Antibody Fv changes against a HigA2-like helix-turn-helix protein

The target is a bacterial HigA2-like protein containing a helix-turn-helix domain.

Target sequence: MSEEQFELVQGSGNVYRDFGDVDADVRQAKALLAAEIIKVLEKEDLSTRDAQVRTGINHSEFVQIRRANLGRFTIDRLISILGSLNQQVEITITTYPRPTDSSPMAS

The binder is an antibody Fv, made of the variable domains of a heavy chain (HC) and a light chain (LC).

Starting design: VH: DVKLVESGGGLVKLGGSLKLSCAASGFTISEYAMSWVRQTPEKRLELVATITAIGGFTYHPDTMKGRFTISRDNAKNTLYLQMSSLKSEDTALYYCARPDKDDPNYMAYWGQGTTLTVSS VL: DVVMTQTPLSLPVSLGDPASISCRSSQSLVDSDGNTYLHWYLQKPGQSPKLLIYKASNRFSGVPDKFSGSGSGTDFTLKISRVEAEDQGVYFCSQALDDPITFGGGTKLEIK

Structure prediction before any mutation:
């Protein structure tokens, strides 16, 4: 199973980092979820403290999300935050093999 | 060596516009959050803008919102601050800054700054 | 905005003596992740600011161990165990718990 990609049909073709690192794919998934949280705050003109009143979640979490300090959050925490903002999340996953580095690995 | 060099400061009239640049060397600018911080003539430090590494999200305090825009050019390894509708209180020494690691909450590396003077 | 209040504004110190600088925030800077979002900077005369202490008590790389930070909640202290001429300048605290990041007004340390 390849790493998570959330929007296959967007035609993004946005292939992150060929580090081939699971951490890179996880960081990208968190960034996409954080972007959706930020979009909700902007669309509804919510300050981080307004978001705290709405969700019961400490405003400082929203501050760190807006700063993309996402290491302290799990993917499921970010999805849960979207749910607290009354958003449904639909995930579409597309996988493809990692590019082959056949020369060194063939031995 | 991490090095940040600001340029583009000068004398601008009230309501004018100016674009500041920060040339980065010793690191890849797209891998770090980057900030503009200004020091007023009274020596107070104020955050002006931040752009995130991942996602490229920008933040501007309310007093700068709509007037200042942070951006970067990854191919040139350069950070920018586009300023418009300049006011006398925008007179300051403008620094660009970078964290040590992926933590955007403090500024570990600072340039030498470039001075903006707004005249009436 | 979170208000950061530093005392004293001016701190004359004899060479070799200890120094202590206080920073108070208008709200707690401890977050649910266990981190304290309080940082210290030194701006030497004619230079840009330099990071000294991050997250209340962690020395940045290359900072001598004579600098130490402490405190929690709203009250924070930067201590310098033995002041030398190269320690002169303006010390700033900063909070990053809430937007915008804000700075204290500074404490000018001088050898008397």
């Amino acid at each position: 199973m390849s790493e998570e990609q959330f929007e296959l049909v967007q035609g993004s073709g946005n292939v992150y980092r060929d580090f081939g690192d699971v951490d890179a794919d996880v960081r990208q998934a968190k960034a996409l979820l954080a972007a959706e949280i930020i979009k909700v705050l902007e669309k509804e003109d919510l300050s981080t403290r307004d978001a705290q009143v709405r969700t019961g979640i400490n405003h400082s979490e929203f501050v760190q999300i807006r700063r993309a300090n996402l290491g302290r959050f799990t993917i499921d925490r970010l999805i849960s935050i979207l749910g607290s903002l009354n958003q449904q999340v639909e995930i579409t996953i597309t996988t493809y093999p990692r590019p082959t580095d056949s020369s060194p690995m063939a031995s | 060596d991490v090095k940040l060099v600001e340029s583009g400061g000068g004398l601008v009239k009230l309501g004018g516009s100016l674009k500041l640049s920060c040339a980065a060397s010793g690191f890849t600018i797209s891998e770090y959050a980057m900030s503009w911080v200004r020091q007023t003539p009274e020596k107070r430090l104020e955050l002006v803008a931040t752009i995130t590494a991942i996602g490229g999200f920008t933040y501007h305090p309310d007093t700068m919102k709509g007037r200042f825009t942070i951006s970067r050019d990854n191919a040139k390894n350069t950070l920018y601050l586009q300023m418009s509708s300049l006011k006398s209180e925008d007179t300051a020494l403008y620094y660009c800054a970078r964290p040590d690691k992926d933590d955007p909450n403090y500024m570990a590396y600072w340039g030498q700054g470039t001075t903006l003077t707004v005249s009436s | 905005d979170v208000v950061m209040t530093q005392t004293p504004l001016s701190l004359p110190v004899s060479l070799g003596d200890p120094a202590s600088i206080s920073c108070r925030s208008s709200q707690s800077l401890v977050d649910s992740d266990g981190n304290t979002y309080l940082h210290w900077y030194l701006q030497k005369p004619g230079q840009s600011p330099k990071l000294l202490i991050y997250k209340a008590s962690n020395r940045f790389s290359g900072v001598p161990d004579k600098f130490s930070g402490s405190g929690s909640g709203t009250d924070f202290t930067l201590k310098i165990s033995r002041v030398e001429a190269e320690d002169q300048g303006v010390y700033f605290c900063s909070q990053a718990l809430d937007d915008p990041i804000t700075f204290g007004g500074g404490t000018k340390l001088e050898i008397k």

The site is mostly helical. One side presents A31, A34, A35, I38, K39 and E42. The other is more polar and rich in arginine, with R49, the stretch from H59 to R67, and the loop residues N69 and R72. The Fv meets it with CDR-H2, CDR-H3, CDR-L1 and CDR-L3.

Binder residues always carry HC or LC, and unlabelled residues belong to the target. Numbering runs sequentially along each chain, without an antibody scheme. All structures and outcomes here are computed, and no affinity is measured. Each mutant is compared with the template, the best design up to that point.

1. LC D99M is predicted to bind much more weakly. In the template, this CDR-L3 aspartate forms salt bridges with R66 and R67. Methionine offers these arginines no countercharge, which probably explains why the mutant cannot be placed reliably on the target.

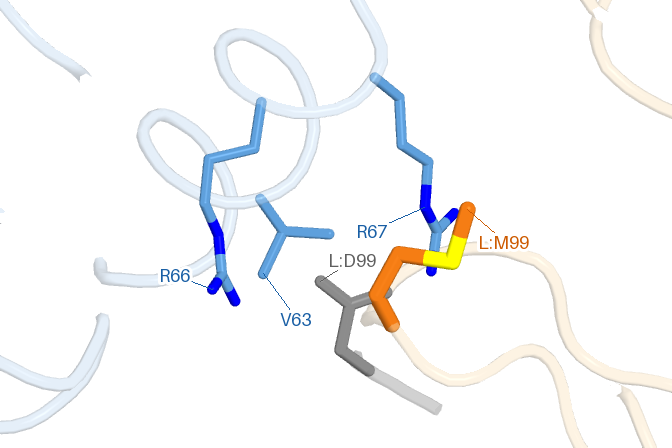
LC D99M on the template's pose near target V63, R66 and R67, with the old side chain gray, the new one orange and target residues blue. Throughout, dashed lines are the polar contacts of just the one model drawn; the discussion ignores those that don't recur across predictions.

2. LC A96G is expected to enhance affinity, and becomes the template. The CDR-L3 backbone here keeps its hydrogen bond to R67 and adds one to Q64. The LC L97 backbone also bonds to Q64, LC Y37 bonds to N69, and HC P104 reaches A68. Losing the methyl group may let the loop settle closer to the helix.

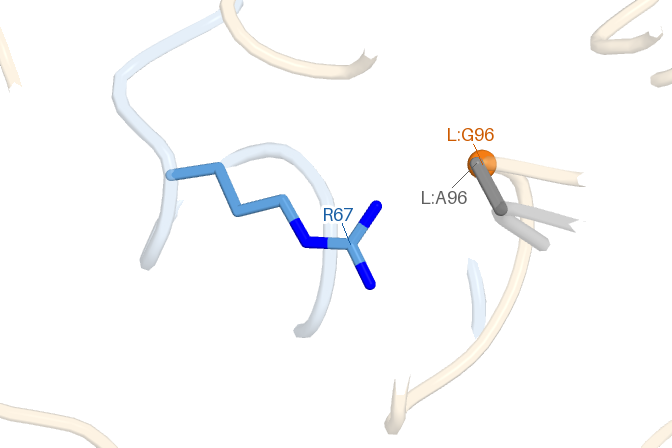
LC A96G beside target R67.

3. LC G96N is a far poorer predicted binder. The backbone still holds R67 but lets go of Q64. LC Y37 loses N69, HC P104 loses A68, and LC L97 leaves S60. Asparagine contributes no side-chain bond in return and seems simply to be in the way.

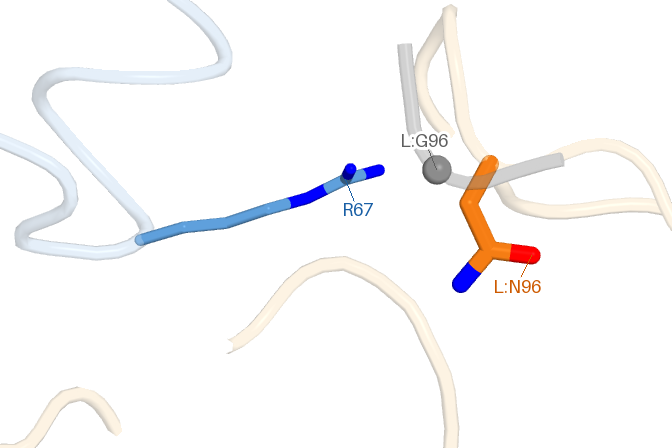
LC G96N with target R67.

4. The mutant HC T52E/HC F57Y/LC D98Y is predicted to bind more tightly, and all three changes enter the template. HC T52 only grazes R66, whereas the longer, acidic HC E52 lies against R66 and R67 and forms a salt bridge with R66. HC Y57 retains I38 and E42 but gives up A35 and K39. LC Y98 trades a salt bridge with R49 and a hydrogen bond to H59 for ring contact with H59 and S60, keeping its backbone bond to R67. This mutant alone cannot tell us which change deserves the credit.

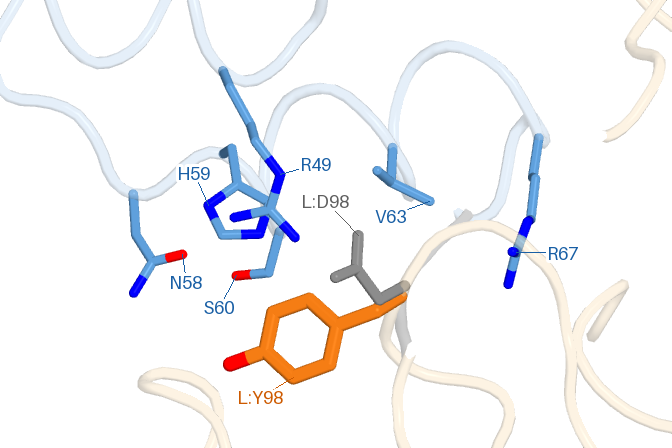
LC D98Y among target R49, H59, S60, V63 and R67.

5. For LC D99S, the change is predicted to be strongly deleterious. The aspartate sits against V63 while pairing with R66 and R67, and with serine no dependable complex emerges. A small polar residue fares as methionine does, suggesting that the carboxylate itself is needed.

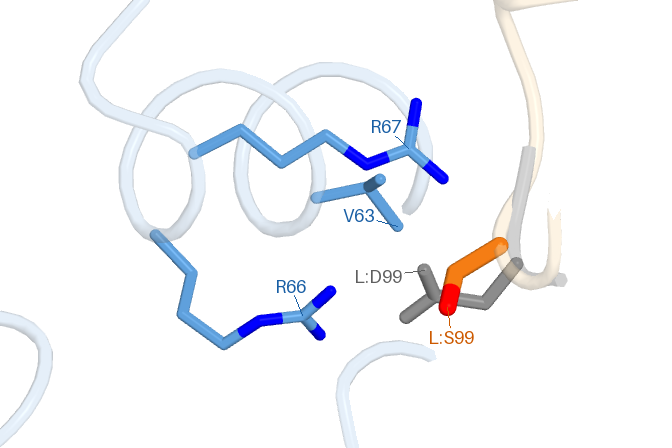
LC D99S on the template's pose, near target V63, R66 and R67.

6. HC P104N/LC D31S/LC Y37R is expected to reduce affinity sharply. In the template, HC P104 of CDR-H3 rests against R67 and N69. In CDR-L1, LC D31 bonds to S60 and pairs with R72, while LC Y37 covers Q64 and bonds to N69 and R72. The mutant's placement is too uncertain to read. Removing an acid and adding a base near R72 looks unfavorable, but the effects cannot be separated.

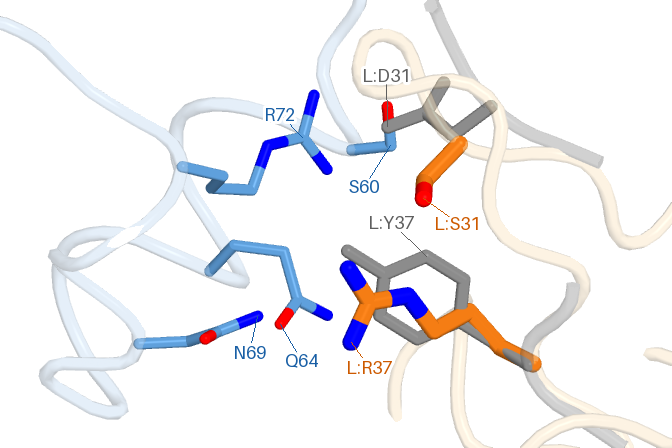
LC Y37R/LC D31S on the template's pose, with target S60, Q64, N69 and R72.

7. LC D31S on its own is predicted to be very harmful. The salt bridge with R72 and the hydrogen bond to S60 both disappear, and the short, neutral serine only brushes R72. This change could by itself account for the previous result, so the other two changes there remain unjudged.

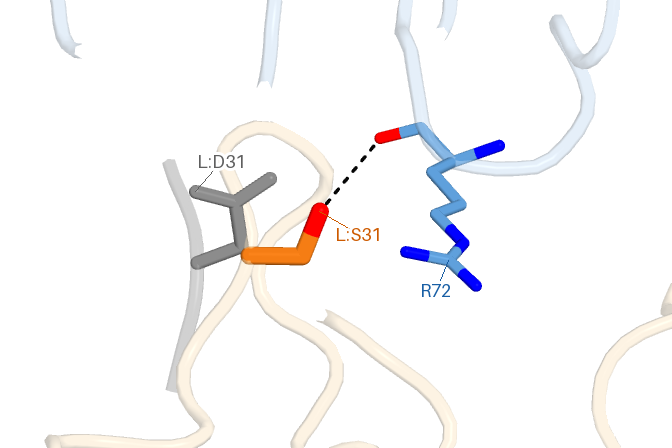
LC D31S near target R72, with the template binder laid onto the mutant's pose.

8. With LC L97Y, the Fv is predicted to bind far more weakly. Locally things look fine: this CDR-L3 position keeps its contact with S60 and its backbone bond to Q64, and gains a hydrogen bond to S60. But LC D31 loses its own bond to S60, LC D33 no longer lies against R72, and LC Y37 loses its bond to R72. The larger ring apparently disturbs the neighboring CDR-L1.

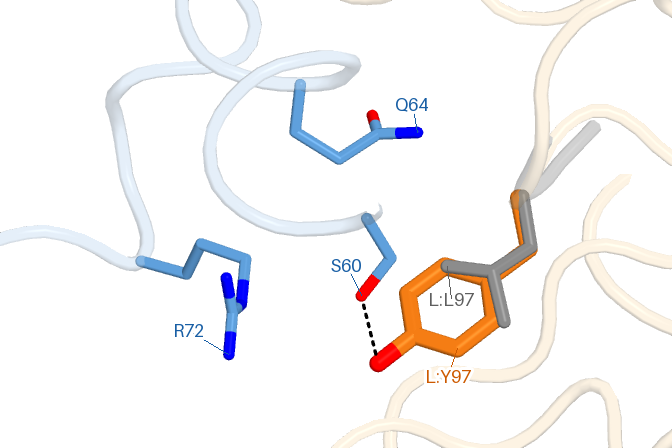
LC L97Y with target S60, Q64 and R72.

9. HC Y57L/LC D99F/LC P100K gives a much poorer predicted binder, with no trustworthy position on the target. The changes remove the ring against I38 and E42, take the acid away from R66 and R67, and put a lysine where proline just skims R67. Given mutants 1 and 5, losing LC D99 is probably enough, although the others may contribute.

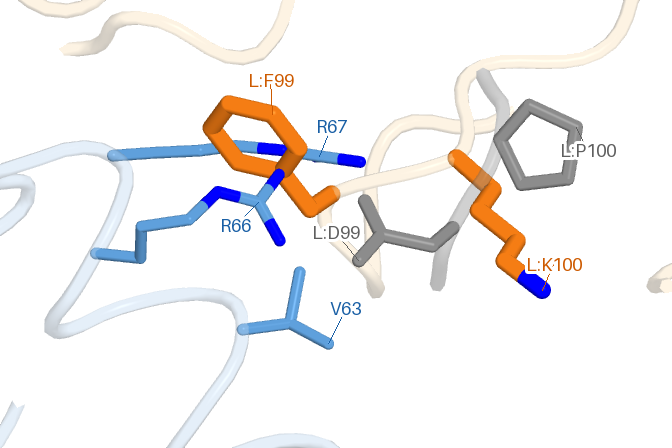
LC D99F/LC P100K on the template's pose, near target V63, R66 and R67.

10. Together, HC I54L/HC P104I/LC L97F are predicted to be highly deleterious. In the template, HC I54 of CDR-H2 touches A31, A35 and A68, HC P104 meets R67 and N69, and LC L97 sits against S60. The mutant yields no reliable complex to inspect. An aromatic ring at LC 97 recalls mutant 8, but no single change can be blamed.

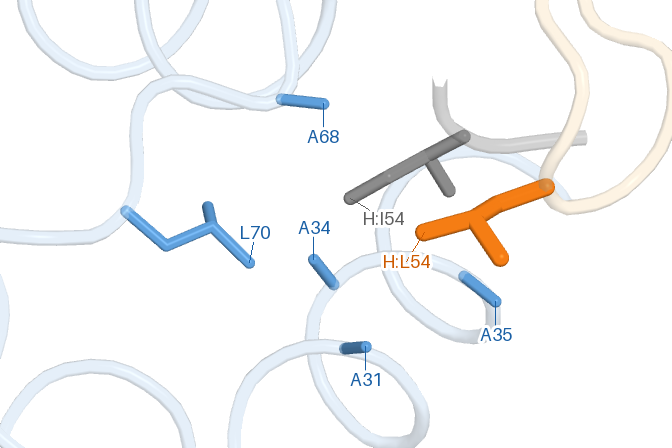
HC I54L among target A31, A34, A35, A68 and L70.

11. LC G96F is expected to reduce affinity greatly. As with asparagine, the backbone keeps R67 but loses Q64, and LC Y37 loses N69. HC I54 also leaves A31 and A35, and new hydrogen bonds from LC D99 to T48 and R49 do not compensate. Alanine, asparagine and phenylalanine all trail glycine, so there seems to be little room for any side chain.

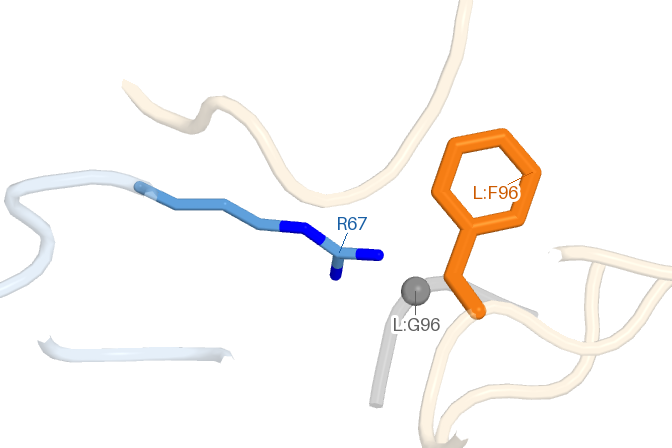
LC G96F beside target R67.

12. HC E52W/LC S32N/LC Y98Q is predicted to bind more weakly. HC W52 gives up the salt bridge with R66, bonds to its backbone instead, and reaches A34, I38 and A68. LC N32 keeps the hydrogen bond to R72 and adds E61, while LC Q98 replaces ring contact with a hydrogen bond to H59. The Fv shifts on the target, with HC I54 leaving A35 and A68 and HC Y57 leaving I38. The lost charge pair is a plausible cause, though it is not isolated here.

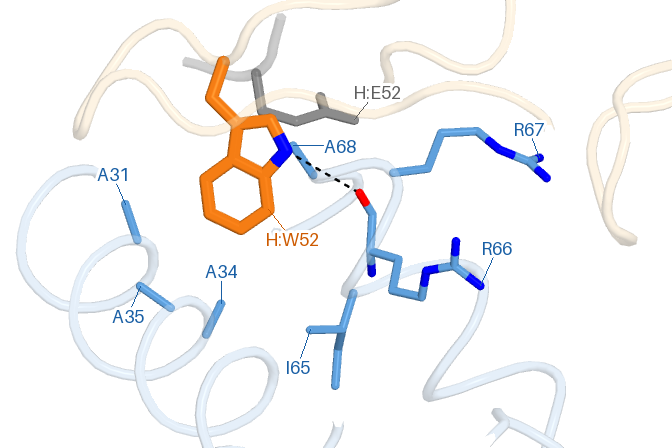
HC E52W near target A34, R66, R67 and A68, with the template binder laid onto the mutant's pose.

13. The reversion HC Y57F is predicted to be beneficial and is carried into the template. Without the hydroxyl, the CDR-H2 ring regains A35 and K39 while keeping I38 and E42. A plain hydrocarbon ring probably fits better against the small and aliphatic side chains of this helix. The gain in mutant 4 therefore seems to have come despite the tyrosine here.

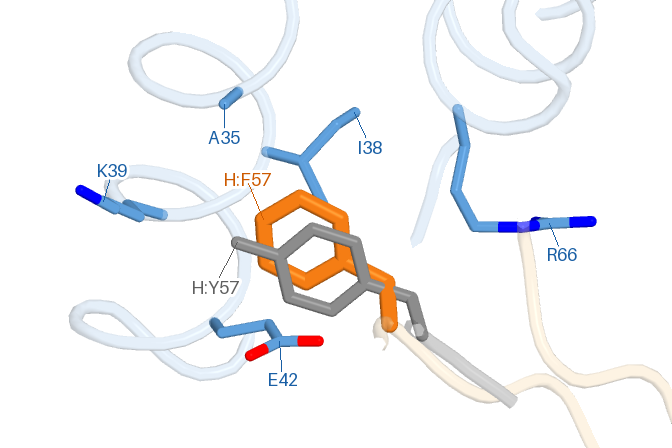
HC Y57F against target A35, I38, K39 and E42.

14. LC D31Y is a poorer predicted binder. The tyrosine spreads across S60, E61, Q64 and R72 and hydrogen-bonds to E61, as LC S32 now does too. However, both LC 31 and LC D33 lose their salt bridges with R72. The broad contact may explain why the drop is milder than with serine, but it apparently cannot replace charge pairing.

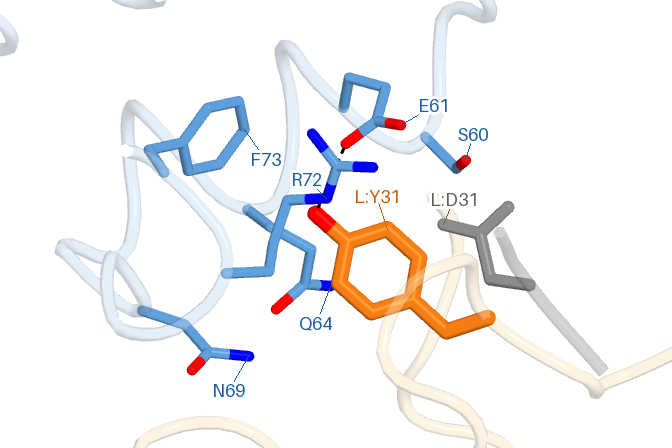
LC D31Y among target S60, E61, Q64 and R72.

15. The change HC Y59E is predicted to be severely harmful. The CDR-H2 tyrosine lies against R66, and the glutamate keeps that contact and adds a salt bridge. Yet HC E52 loses its own salt bridge with R66, and HC F57 loses A35. The two acids seem to compete for one arginine, so the extra charge only displaces an existing interaction.

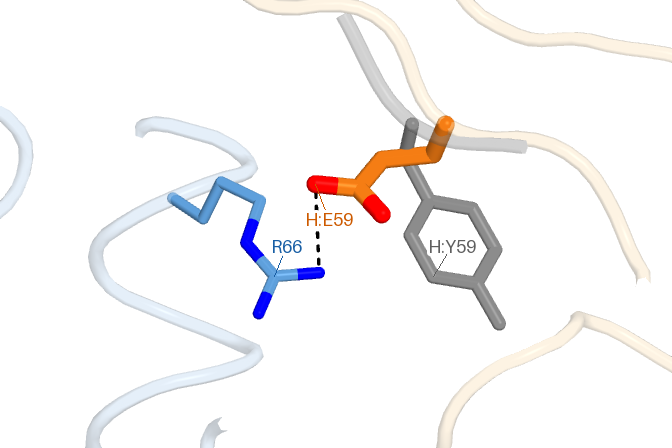
HC Y59E beside target R66.

16. HC F57K/LC D31T/LC D99V is predicted to bind much more weakly, and its position on the target is unresolved. It swaps the ring on A35, I38, K39 and E42 for a lysine and removes acids that pair with R72, R66 and R67. Replacing either aspartate alone is already costly in the predictions, so we learn little about the lysine.

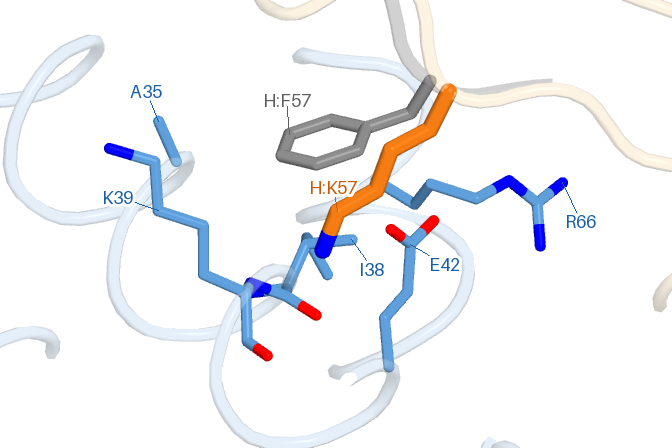
HC F57K on the template's pose, with target A35, I38, K39 and E42.

17. Reverting with HC E52T is expected to reduce affinity substantially. Threonine makes only glancing contact with R66 and R67, the salt bridge is gone, and HC I54 loses A68. This isolates the glutamate as a real contributor to the predicted binding, presumably through both reach and charge.

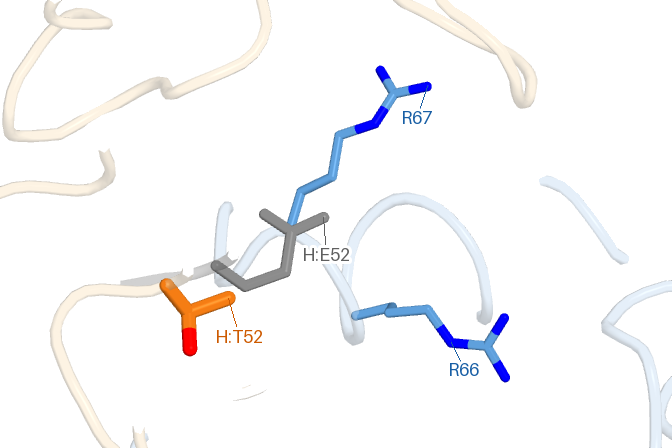
HC E52T with target R66 and R67.

18. HC I54N is predicted to be neutral, and the template keeps its isoleucine. Nonpolar contact with A34 and A68 gives way to contact with A31 and a hydrogen bond to its backbone. The exchange appears roughly even, suggesting that this position need not be hydrophobic.

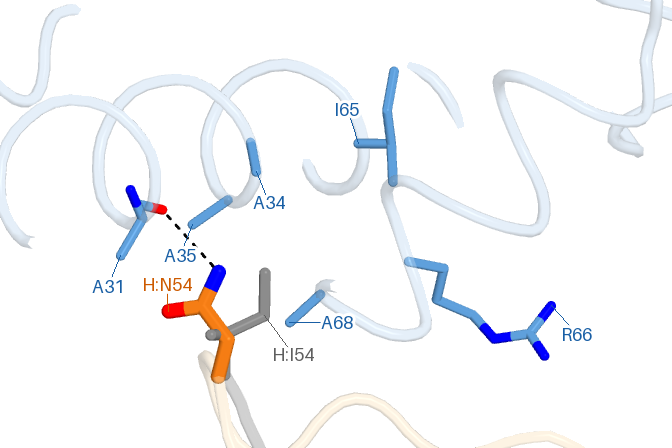
HC I54N near target A31, A34, A35 and A68.

The best design overall is mutant 13, which differs from the start by HC T52E/LC A96G/LC D98Y. It is predicted to bind far more tightly than the starting Fv, and its modelled interface is confident.

Final design: VH: DVKLVESGGGLVKLGGSLKLSCAASGFTISEYAMSWVRQTPEKRLELVATIEAIGGFTYHPDTMKGRFTISRDNAKNTLYLQMSSLKSEDTALYYCARPDKDDPNYMAYWGQGTTLTVSS VL: DVVMTQTPLSLPVSLGDPASISCRSSQSLVDSDGNTYLHWYLQKPGQSPKLLIYKASNRFSGVPDKFSGSGSGTDFTLKISRVEAEDQGVYFCSQGLYDPITFGGGTKLEIK

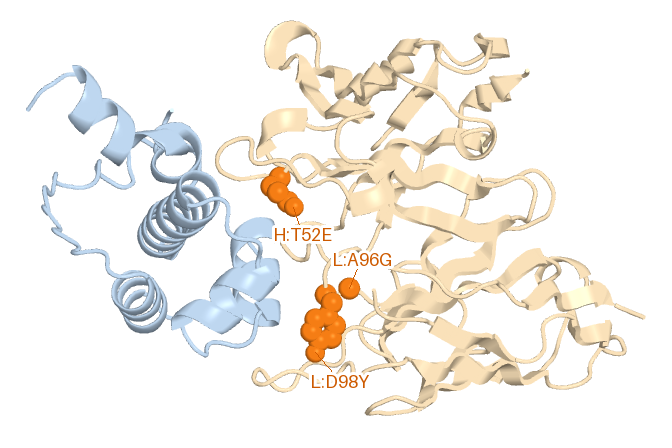
The whole final complex, with the target pale blue, the binder pale orange and the side chains that differ from the start as orange spheres.

The predictions favor a binder that meets the target's arginines with well-placed acids: LC D99 for R66 and R67, HC E52 for R66, and LC D31 for R72, alongside LC D33. They favor glycine at LC 96, where the CDR-L3 backbone bonds to Q64 and R67, leucine over tyrosine at LC 97, and phenylalanine over tyrosine at HC 57, against the helix bearing I38. HC 54 accepts isoleucine or asparagine. LC Y98 is carried along without being tested alone, and the individual contributions of LC Y37, HC P104 and HC N105 are likewise unsettled.

What the predictions disfavor is neutralizing LC D99, LC D31 or HC E52, crowding LC 96 or LC 97, and replacing HC Y59 with another acid aimed at R66. On this target, a new contact is worth little if it displaces the charge pairs and backbone bonds around it.